# Mutating an antibody Fv against a HIT domain-containing protein

The starting design was an antibody Fv that sat against a loop of its target, a HIT domain-containing protein, mainly through its heavy chain. All structures and binding outcomes here are predictions, with no experimental measurements behind them.

Target sequence: MENCIFCKIIKGELPSAKIYEDEETLAFLDIQPVQLGHALVIPKKHSDNFSQSLSEVINPLLHVCQKVGEAVKKGVAADGYNVSMNNGEAAGQIVHHLHFHVIPRYFNDGLKPWPHKKYKEGEIASVAAKITREL

Starting design: VH: EVQLVESGGGLVQPGGSLRLSCAASGFDFDKWGMHWVRQAPGKGLEWVASIYLYFGATYYADSVKGRFTISADTSKNTAYLQMNSLRAEDTAVYYCARNKSASLGGDGLAYWGQGTLVTVSS VL: DIQMTQSPSSLSASVGDRVTITCRASQSISTWLAWYQQKPGKAPKLLIYSASSLQSGVPSRFSGSRSGTDFTLTISSLQPEDFATYYCQQSNAKSGLIYTFGQGTKVEIK

Here is the predicted structure of the unmutated complex.
């Protein structure tokens, strides 16, 4: 897309620190990292978000996330990594080009987990039924 | 259109200094990696130095490290190679070149100047 | 530094011949290898980037391939304008080692 910064990075029109590339997928470092080694994995074919992505766009990304995740873990001596994706503005998606985050993690790295909620009696079954109906 | 024009070559004595210029046009100079590649008469290509302004990084071949300095002036869209303590083996045609893409992960040098000759001789 | 060993140093061939030039990297460079053509008195011209991708405007008789650290440039049917010197070049920017060229292969008319 003409105004997409990730499409410009794919075309080589904007700078990036590439770490992986094949015919369908590009990975490069996030310039505002959560941790040093924080990478982005993106399809070369533009797709706005996960919801609207075709399966042939999505399928190769997960394999690359695994490759990149293992390389990031070894390269920055991490203890583990997150693979995450923000779908939609409410989840924090700012760039409207599908991208997965690979974030290296260390024991005691100070990153806080999401706060948790509890179901009321019977509520988990009701919520499960509501979701299942939409499948 | 991307264009690169080298200048500043000439005859210089061993131990002398010379500054090469590479005037660039047709692209946003501060986003791209710029490179110097030299070729001694009858010999192959040898990478000399690189500057990546966006990443704040410079790199040098071992053969020139400590003697040559690559720099750039974005207001003039010009890269420079300051060559000090010149030796006979520095005699070559010096090309400036730019990457195909703006990335650190290189995909080749797609744009080249015409070259400027540097002769280091007594 | 990464060493690029290119072979052969020269070859003689006839128009229409299939020509193969090889380049070996001293360590892994992934697919970050380029091929150039250079004619006397001219700057090099990029032919192949990323080991196998054809640069815009380059004829389809040129192709590149990779097997591990071994890289191959193939000209499927040599044309009169293909008599030149060819260079491989590694472009691994990850380590800050930007470029190393092979020593070149001169392709001459038989």

With each chain numbered sequentially, the site ran from target Gly12 to Lys18. In CDR-H3, heavy Ala102 and Leu104 made backbone-to-backbone hydrogen bonds with target Gly12 and Ser16, respectively. Heavy Lys31, Tyr54, Phe55 and Ala102 gathered around target Pro15, while heavy Ser103 and light Trp32 lay against target Lys18. Each step was compared with the best design so far, called the reference.

## Step 1: heavy tyrosine 54 to tryptophan and glycine 105 to tryptophan

With tryptophans replacing heavy Tyr54 and Gly105, the Fv was predicted to bind far more weakly. The tyrosine had rested on target Pro15, and the glycine had grazed target Lys18. The variant could not be placed reliably; crowding was plausible, but neither mutation could be singled out.

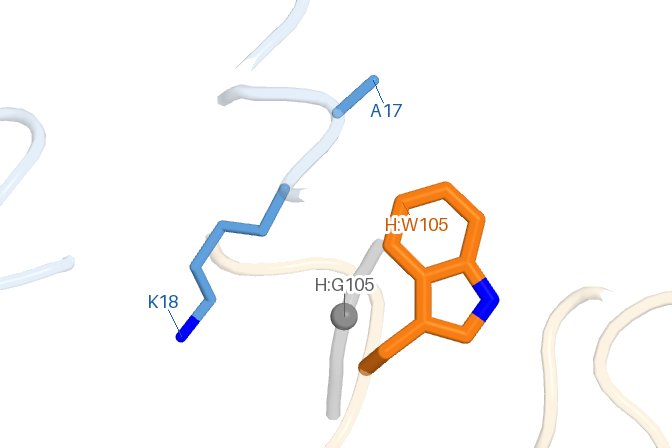
Heavy glycine 105 (gray) to tryptophan (orange), overlaid on the earlier pose, with target Ala17 and Lys18 (blue). The close-ups each come from a single predicted structure, whose polar contacts are dashed; a bond that most other predictions lack is treated as absent in the text.

## Step 2: heavy phenylalanine 55 to leucine and serine 101 to arginine

Changing heavy Phe55 to leucine and Ser101 to arginine weakened predicted binding sharply. The phenylalanine had covered target Pro15, Ser16 and Ala17, and the serine had sat against target Gly12. No trustworthy pose emerged, so either losing the ring or adding a long, charged side chain might have been responsible.

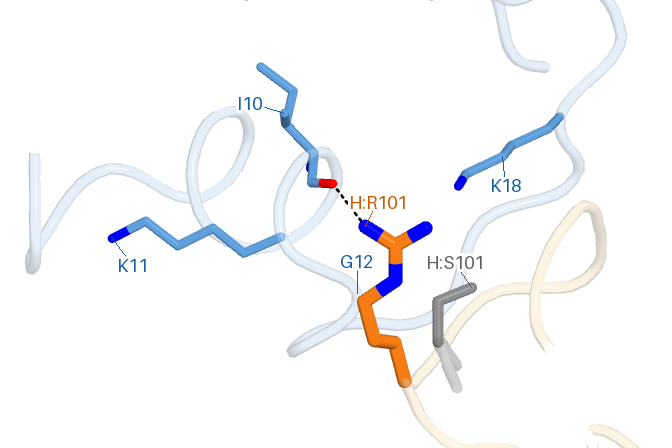
Heavy serine 101 to arginine, with target Ile10, Lys11, Gly12 and Lys18.

## Step 3: heavy tryptophan 32 to tyrosine

Tyrosine in place of heavy Trp32 left predicted binding about the same, and the starting design remained the reference. The tryptophan had only brushed target Gly12, and the tyrosine brushed Gly12 and Glu13. Either aromatic ring seemed adequate at this edge of the interface.

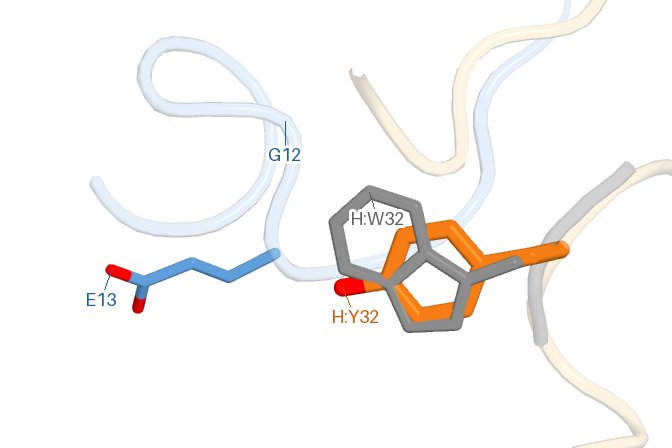
Heavy tryptophan 32 to tyrosine, with target Gly12 and Glu13.

## Step 4: heavy alanine 102 to methionine and light alanine 93 to leucine

The variant carrying heavy Met102 and light Leu93 was predicted to bind more tightly and became the reference. Methionine kept the alanine's backbone bond to target Gly12 and extended its packing from Pro15 to Glu13 and Leu14, as a long, flexible side chain can along a loop. Light Leu93 just reached target Lys18, where alanine had made no steady contact, and heavy Leu104 gained a backbone bond to that lysine. The contacts suggested a larger role for methionine, but the mutations were not tested separately.

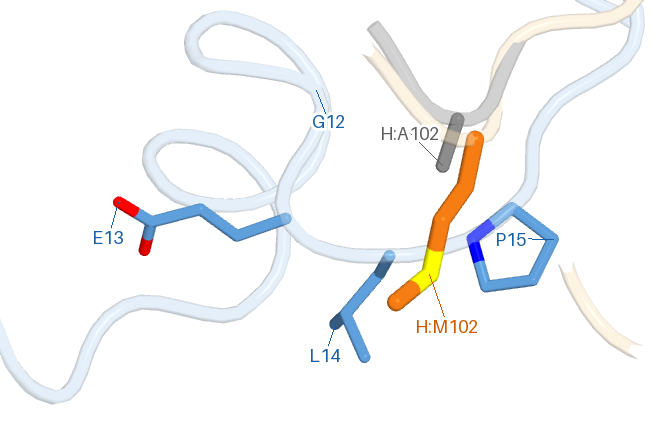
Heavy alanine 102 to methionine, with target Gly12 through Pro15.

## Step 5: light threonine 31 to isoleucine

Mutating light Thr31 to isoleucine tightened predicted binding, and the change was kept. Threonine had leaned on target Asp22; isoleucine lay against both Glu21 and Asp22 and made a backbone-to-backbone hydrogen bond with Glu21. Both side chains are beta-branched, but the larger, nonpolar one probably fitted better against the carbon portions of these acidic strand residues.

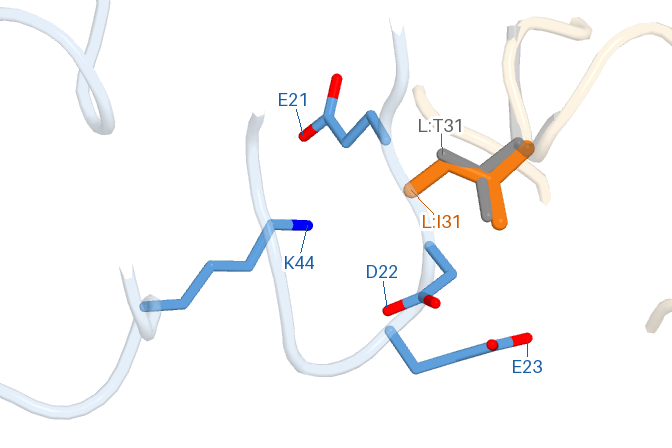
Light threonine 31 to isoleucine, with target Glu21, Asp22, Glu23 and Lys44.

## Step 6: heavy tryptophan 32 to glutamine

With glutamine replacing heavy Trp32, the design was predicted to bind far more weakly. Neither residue touched the target consistently, so the contacts did not explain the loss. Since tyrosine had been tolerated, an aromatic ring here may have supported the antibody's own loops.

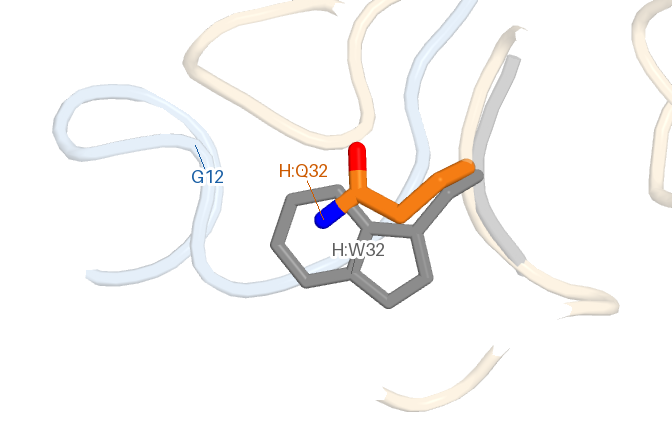
Heavy tryptophan 32 to glutamine, with target Gly12.

## Step 7: heavy methionine 102 to leucine and serine 103 to tyrosine

Introducing heavy Leu102 and Tyr103 together caused a large drop in predicted affinity. In the reference, heavy Met102 had followed target Gly12 through Pro15, and heavy Ser103 had nestled against target Lys18. The variant had no dependable pose, and this step alone could not apportion the loss.

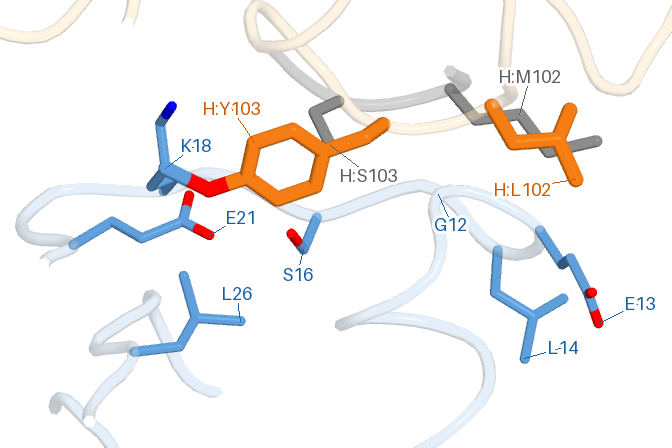
Heavy methionine 102 to leucine and serine 103 to tyrosine, with target residues including Gly12, Leu14, Ser16 and Lys18.

## Step 8: heavy methionine 102 to leucine

On its own, heavy methionine 102 to leucine left predicted binding essentially unchanged, so methionine stayed. Leucine preserved the backbone bond to target Gly12 and the packing along Glu13, Leu14 and Pro15, while heavy Ser103 gained a hydrogen bond to target Lys18. This implicated the tyrosine in the previous step, perhaps because its ring was too large for the serine's place.

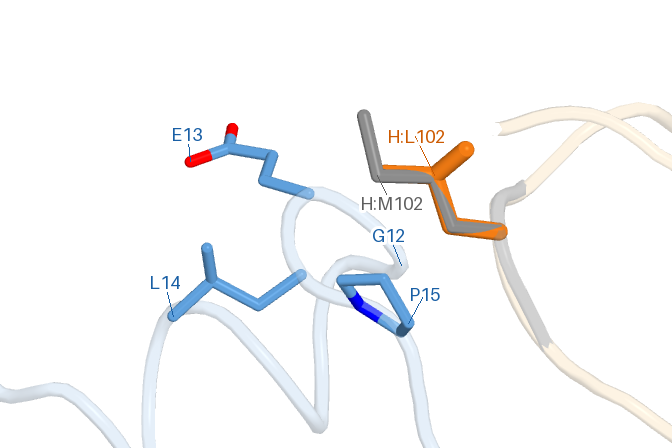
Heavy methionine 102 to leucine, with target Gly12 through Pro15.

## Step 9: heavy methionine 102 to leucine and leucine 104 to glutamine

The combination of heavy Leu102 and Gln104 was predicted to bind more weakly. Glutamine retained the backbone bond to target Ser16 but lost the one to Lys18, along with the contact on Ala17. Heavy Leu102 also no longer covered target Glu13. Because that leucine had been neutral alone, glutamine was the likelier cause, its polar amide being a poor partner for an alanine methyl group.

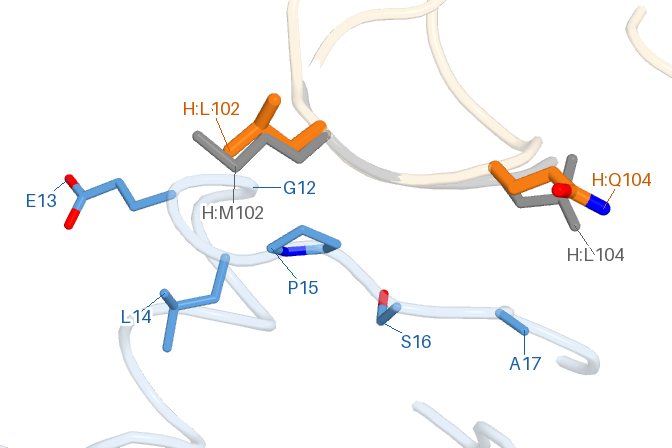
Heavy methionine 102 to leucine and leucine 104 to glutamine, with target Gly12 through Ala17.

## Step 10: heavy methionine 102 to tryptophan and light isoleucine 31 to tyrosine

Predicted binding became much weaker with heavy Trp102 and light Tyr31. The tryptophan added a backbone bond to target Ser16 but gave up Glu13. The tyrosine lay on target Asp22 and Glu23, losing the isoleucine's bond and packing with Glu21. Elsewhere, heavy Phe55 came off target Pro15, and light Arg66 lost a salt bridge to target Glu23. Such scattered losses suggested that one or both rings had shifted the whole Fv.

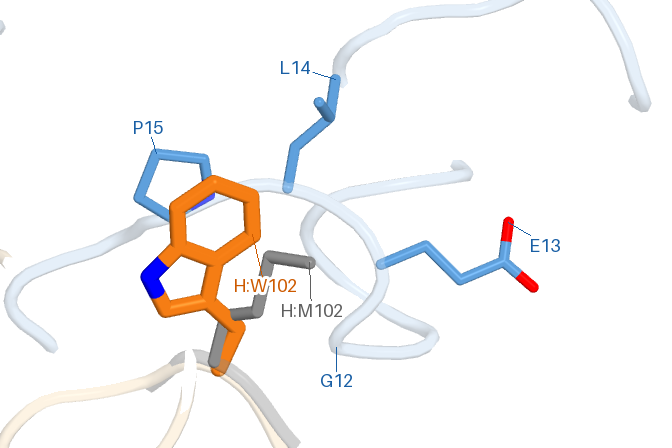
Heavy methionine 102 to tryptophan, with target Gly12 through Pro15.

## Step 11: heavy phenylalanine 55 to leucine and glycine 106 to glutamine

An Fv with heavy Leu55 and Gln106 was predicted to bind far more weakly. The phenylalanine had spanned target Pro15 to Ala17, and the glycine had skimmed target Lys18 and Glu21; their replacements could not be located with confidence. Both variants containing heavy Leu55 had fared badly, hinting that the ring mattered, although each carried a second mutation.

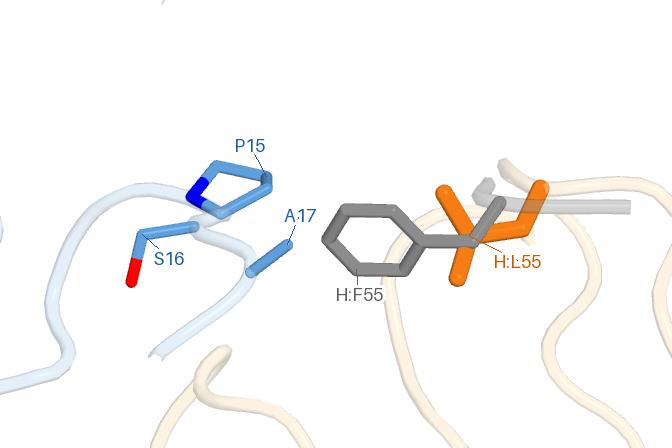
Heavy phenylalanine 55 to leucine, overlaid on the earlier pose, with target Pro15, Ser16 and Ala17.

## Step 12: heavy glycine 105 to phenylalanine and light isoleucine 31 to lysine

Pairing heavy Phe105 with light Lys31 greatly weakened predicted binding. The glycine had lain at the fringe of target Lys18 and the isoleucine against target Glu21 and Asp22, but the variant gave no reliable complex. Lysine might have seemed suited to that acidic patch, yet its own effect could not be read. As in step 1, a ring at heavy position 105 may have distorted CDR-H3.

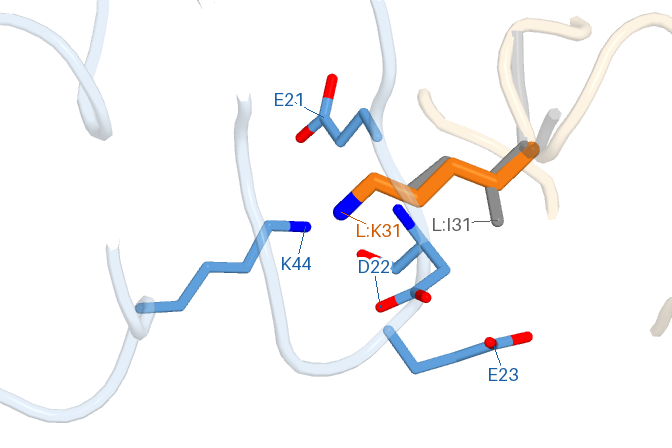
Light isoleucine 31 to lysine, overlaid on the earlier pose, with target Glu21, Asp22, Glu23 and Lys44.

## Step 13: light tryptophan 32 to phenylalanine

With light Trp32 changed to phenylalanine, the design was predicted to bind more weakly. The indole had stretched across target Lys18, Ile19, Tyr20 and Glu21, with a hydrogen bond to Glu21. Phenylalanine, smaller and lacking a side-chain donor, kept only the packing on Glu21. New contacts from light Ile31 to target Glu23 and light Leu93 to target Ile19 apparently did not compensate.

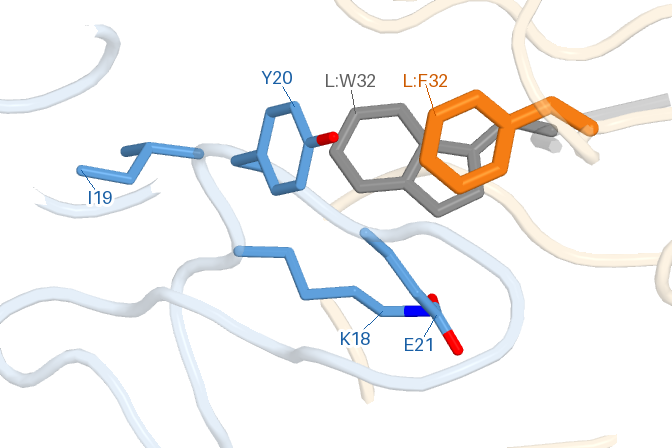
Light tryptophan 32 to phenylalanine, with target Lys18 through Glu21.

## Step 14: heavy glycine 106 to asparagine

Substituting asparagine for heavy Gly106 lowered predicted affinity. Asparagine pressed against target Lys18, which glycine had scarcely reached, and heavy Ser103 gained a hydrogen bond to that lysine. However, heavy Leu104 lost its backbone bond to the same residue, suggesting that the added side chain disturbed a more valuable main-chain pairing.

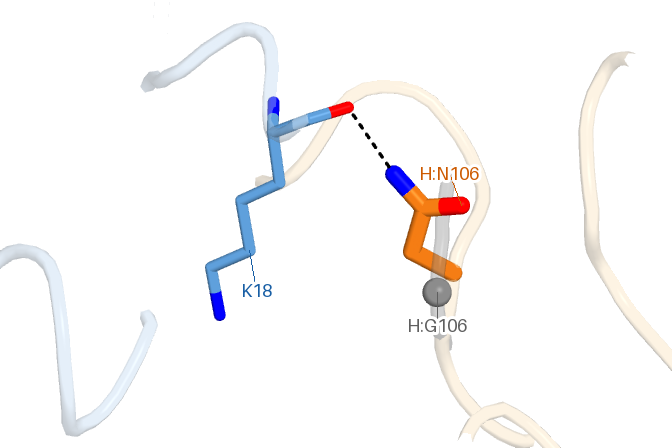
Heavy glycine 106 to asparagine, with target Lys18.

## Step 15: light serine 30 to leucine and leucine 97 to proline

With light Leu30 and Pro97, the Fv was predicted to bind more tightly, and both entered the reference. Serine had only grazed target Tyr20 and Glu21, whereas leucine settled on Tyr20, a natural partner for a nonpolar side chain. Heavy Gly106 also gained a hydrogen bond from its backbone to target Lys18. Light position 97 had no steady target contact before or after, but proline could have helped by shaping CDR-L3, so the credit remained with the pair.

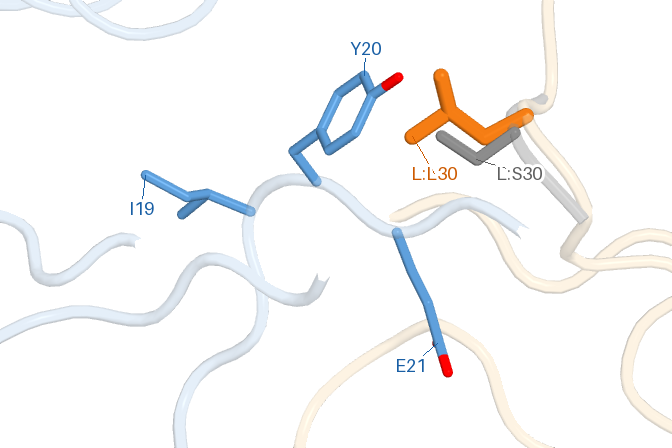
Light serine 30 to leucine, with target Ile19, Tyr20 and Glu21.

## Step 16: heavy tyrosine 54 to phenylalanine

Exchanging heavy Tyr54 for phenylalanine made little difference to predicted binding, and the reference stood. Both rings rested on target Pro15, so the hydroxyl appeared dispensable.

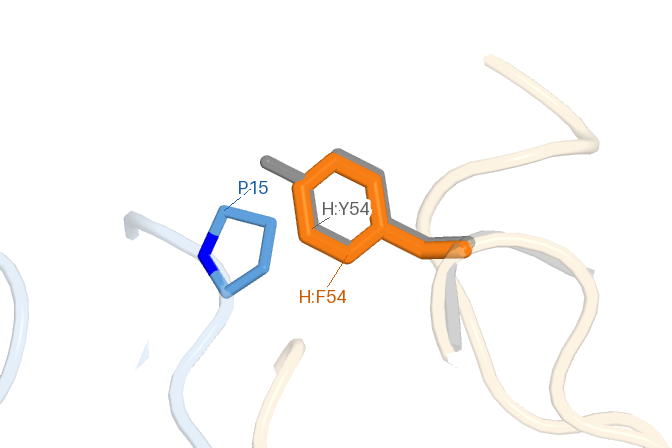
Heavy tyrosine 54 to phenylalanine, with target Pro15.

## The final design

The best design came from step 15 and was predicted to bind far more tightly than the start, with a confidently modelled interface. It carried heavy Met102 and light Leu30, Ile31, Leu93 and Pro97. Light Ile31 still lay against target Glu21 and Asp22, although its backbone bond was no longer seen.

Final design: VH: EVQLVESGGGLVQPGGSLRLSCAASGFDFDKWGMHWVRQAPGKGLEWVASIYLYFGATYYADSVKGRFTISADTSKNTAYLQMNSLRAEDTAVYYCARNKSMSLGGDGLAYWGQGTLVTVSS VL: DIQMTQSPSSLSASVGDRVTITCRASQSILIWLAWYQQKPGKAPKLLIYSASSLQSGVPSRFSGSRSGTDFTLTISSLQPEDFATYYCQQSNLKSGPIYTFGQGTKVEIK

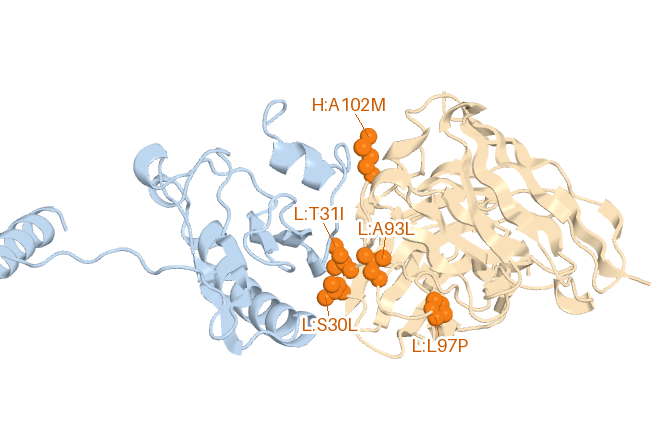
The whole final complex, with the target pale blue, the Fv pale orange and the side chains that differ from the start as orange spheres.

## What this target wants from a binder

The predictions favored a CDR-H3 that paired its backbone with target Gly12, Ser16 and Lys18. That arrangement went with methionine or leucine at heavy 102, a small serine at 103, a nonpolar leucine at 104 and glycines at 105 and 106. Aromatic rings at heavy 54 and 55 covered target Pro15, and another at heavy 32 seemed to help indirectly.

Along the target strand, they favored nonpolar packing from the light chain: Leu30 on target Tyr20, Ile31 on target Glu21 and Asp22, and the full indole of Trp32 across target Lys18 to Glu21. Light Arg66 supplied a positive charge for target Glu23.

The clearest things to avoid were glutamine at heavy 32, asparagine at heavy 106 and a smaller ring at light 32, followed by tyrosine at heavy 103 and glutamine at heavy 104. Aromatics at heavy 105 and leucine at heavy 55 also looked unfavorable, though they were only ever modelled alongside other mutations.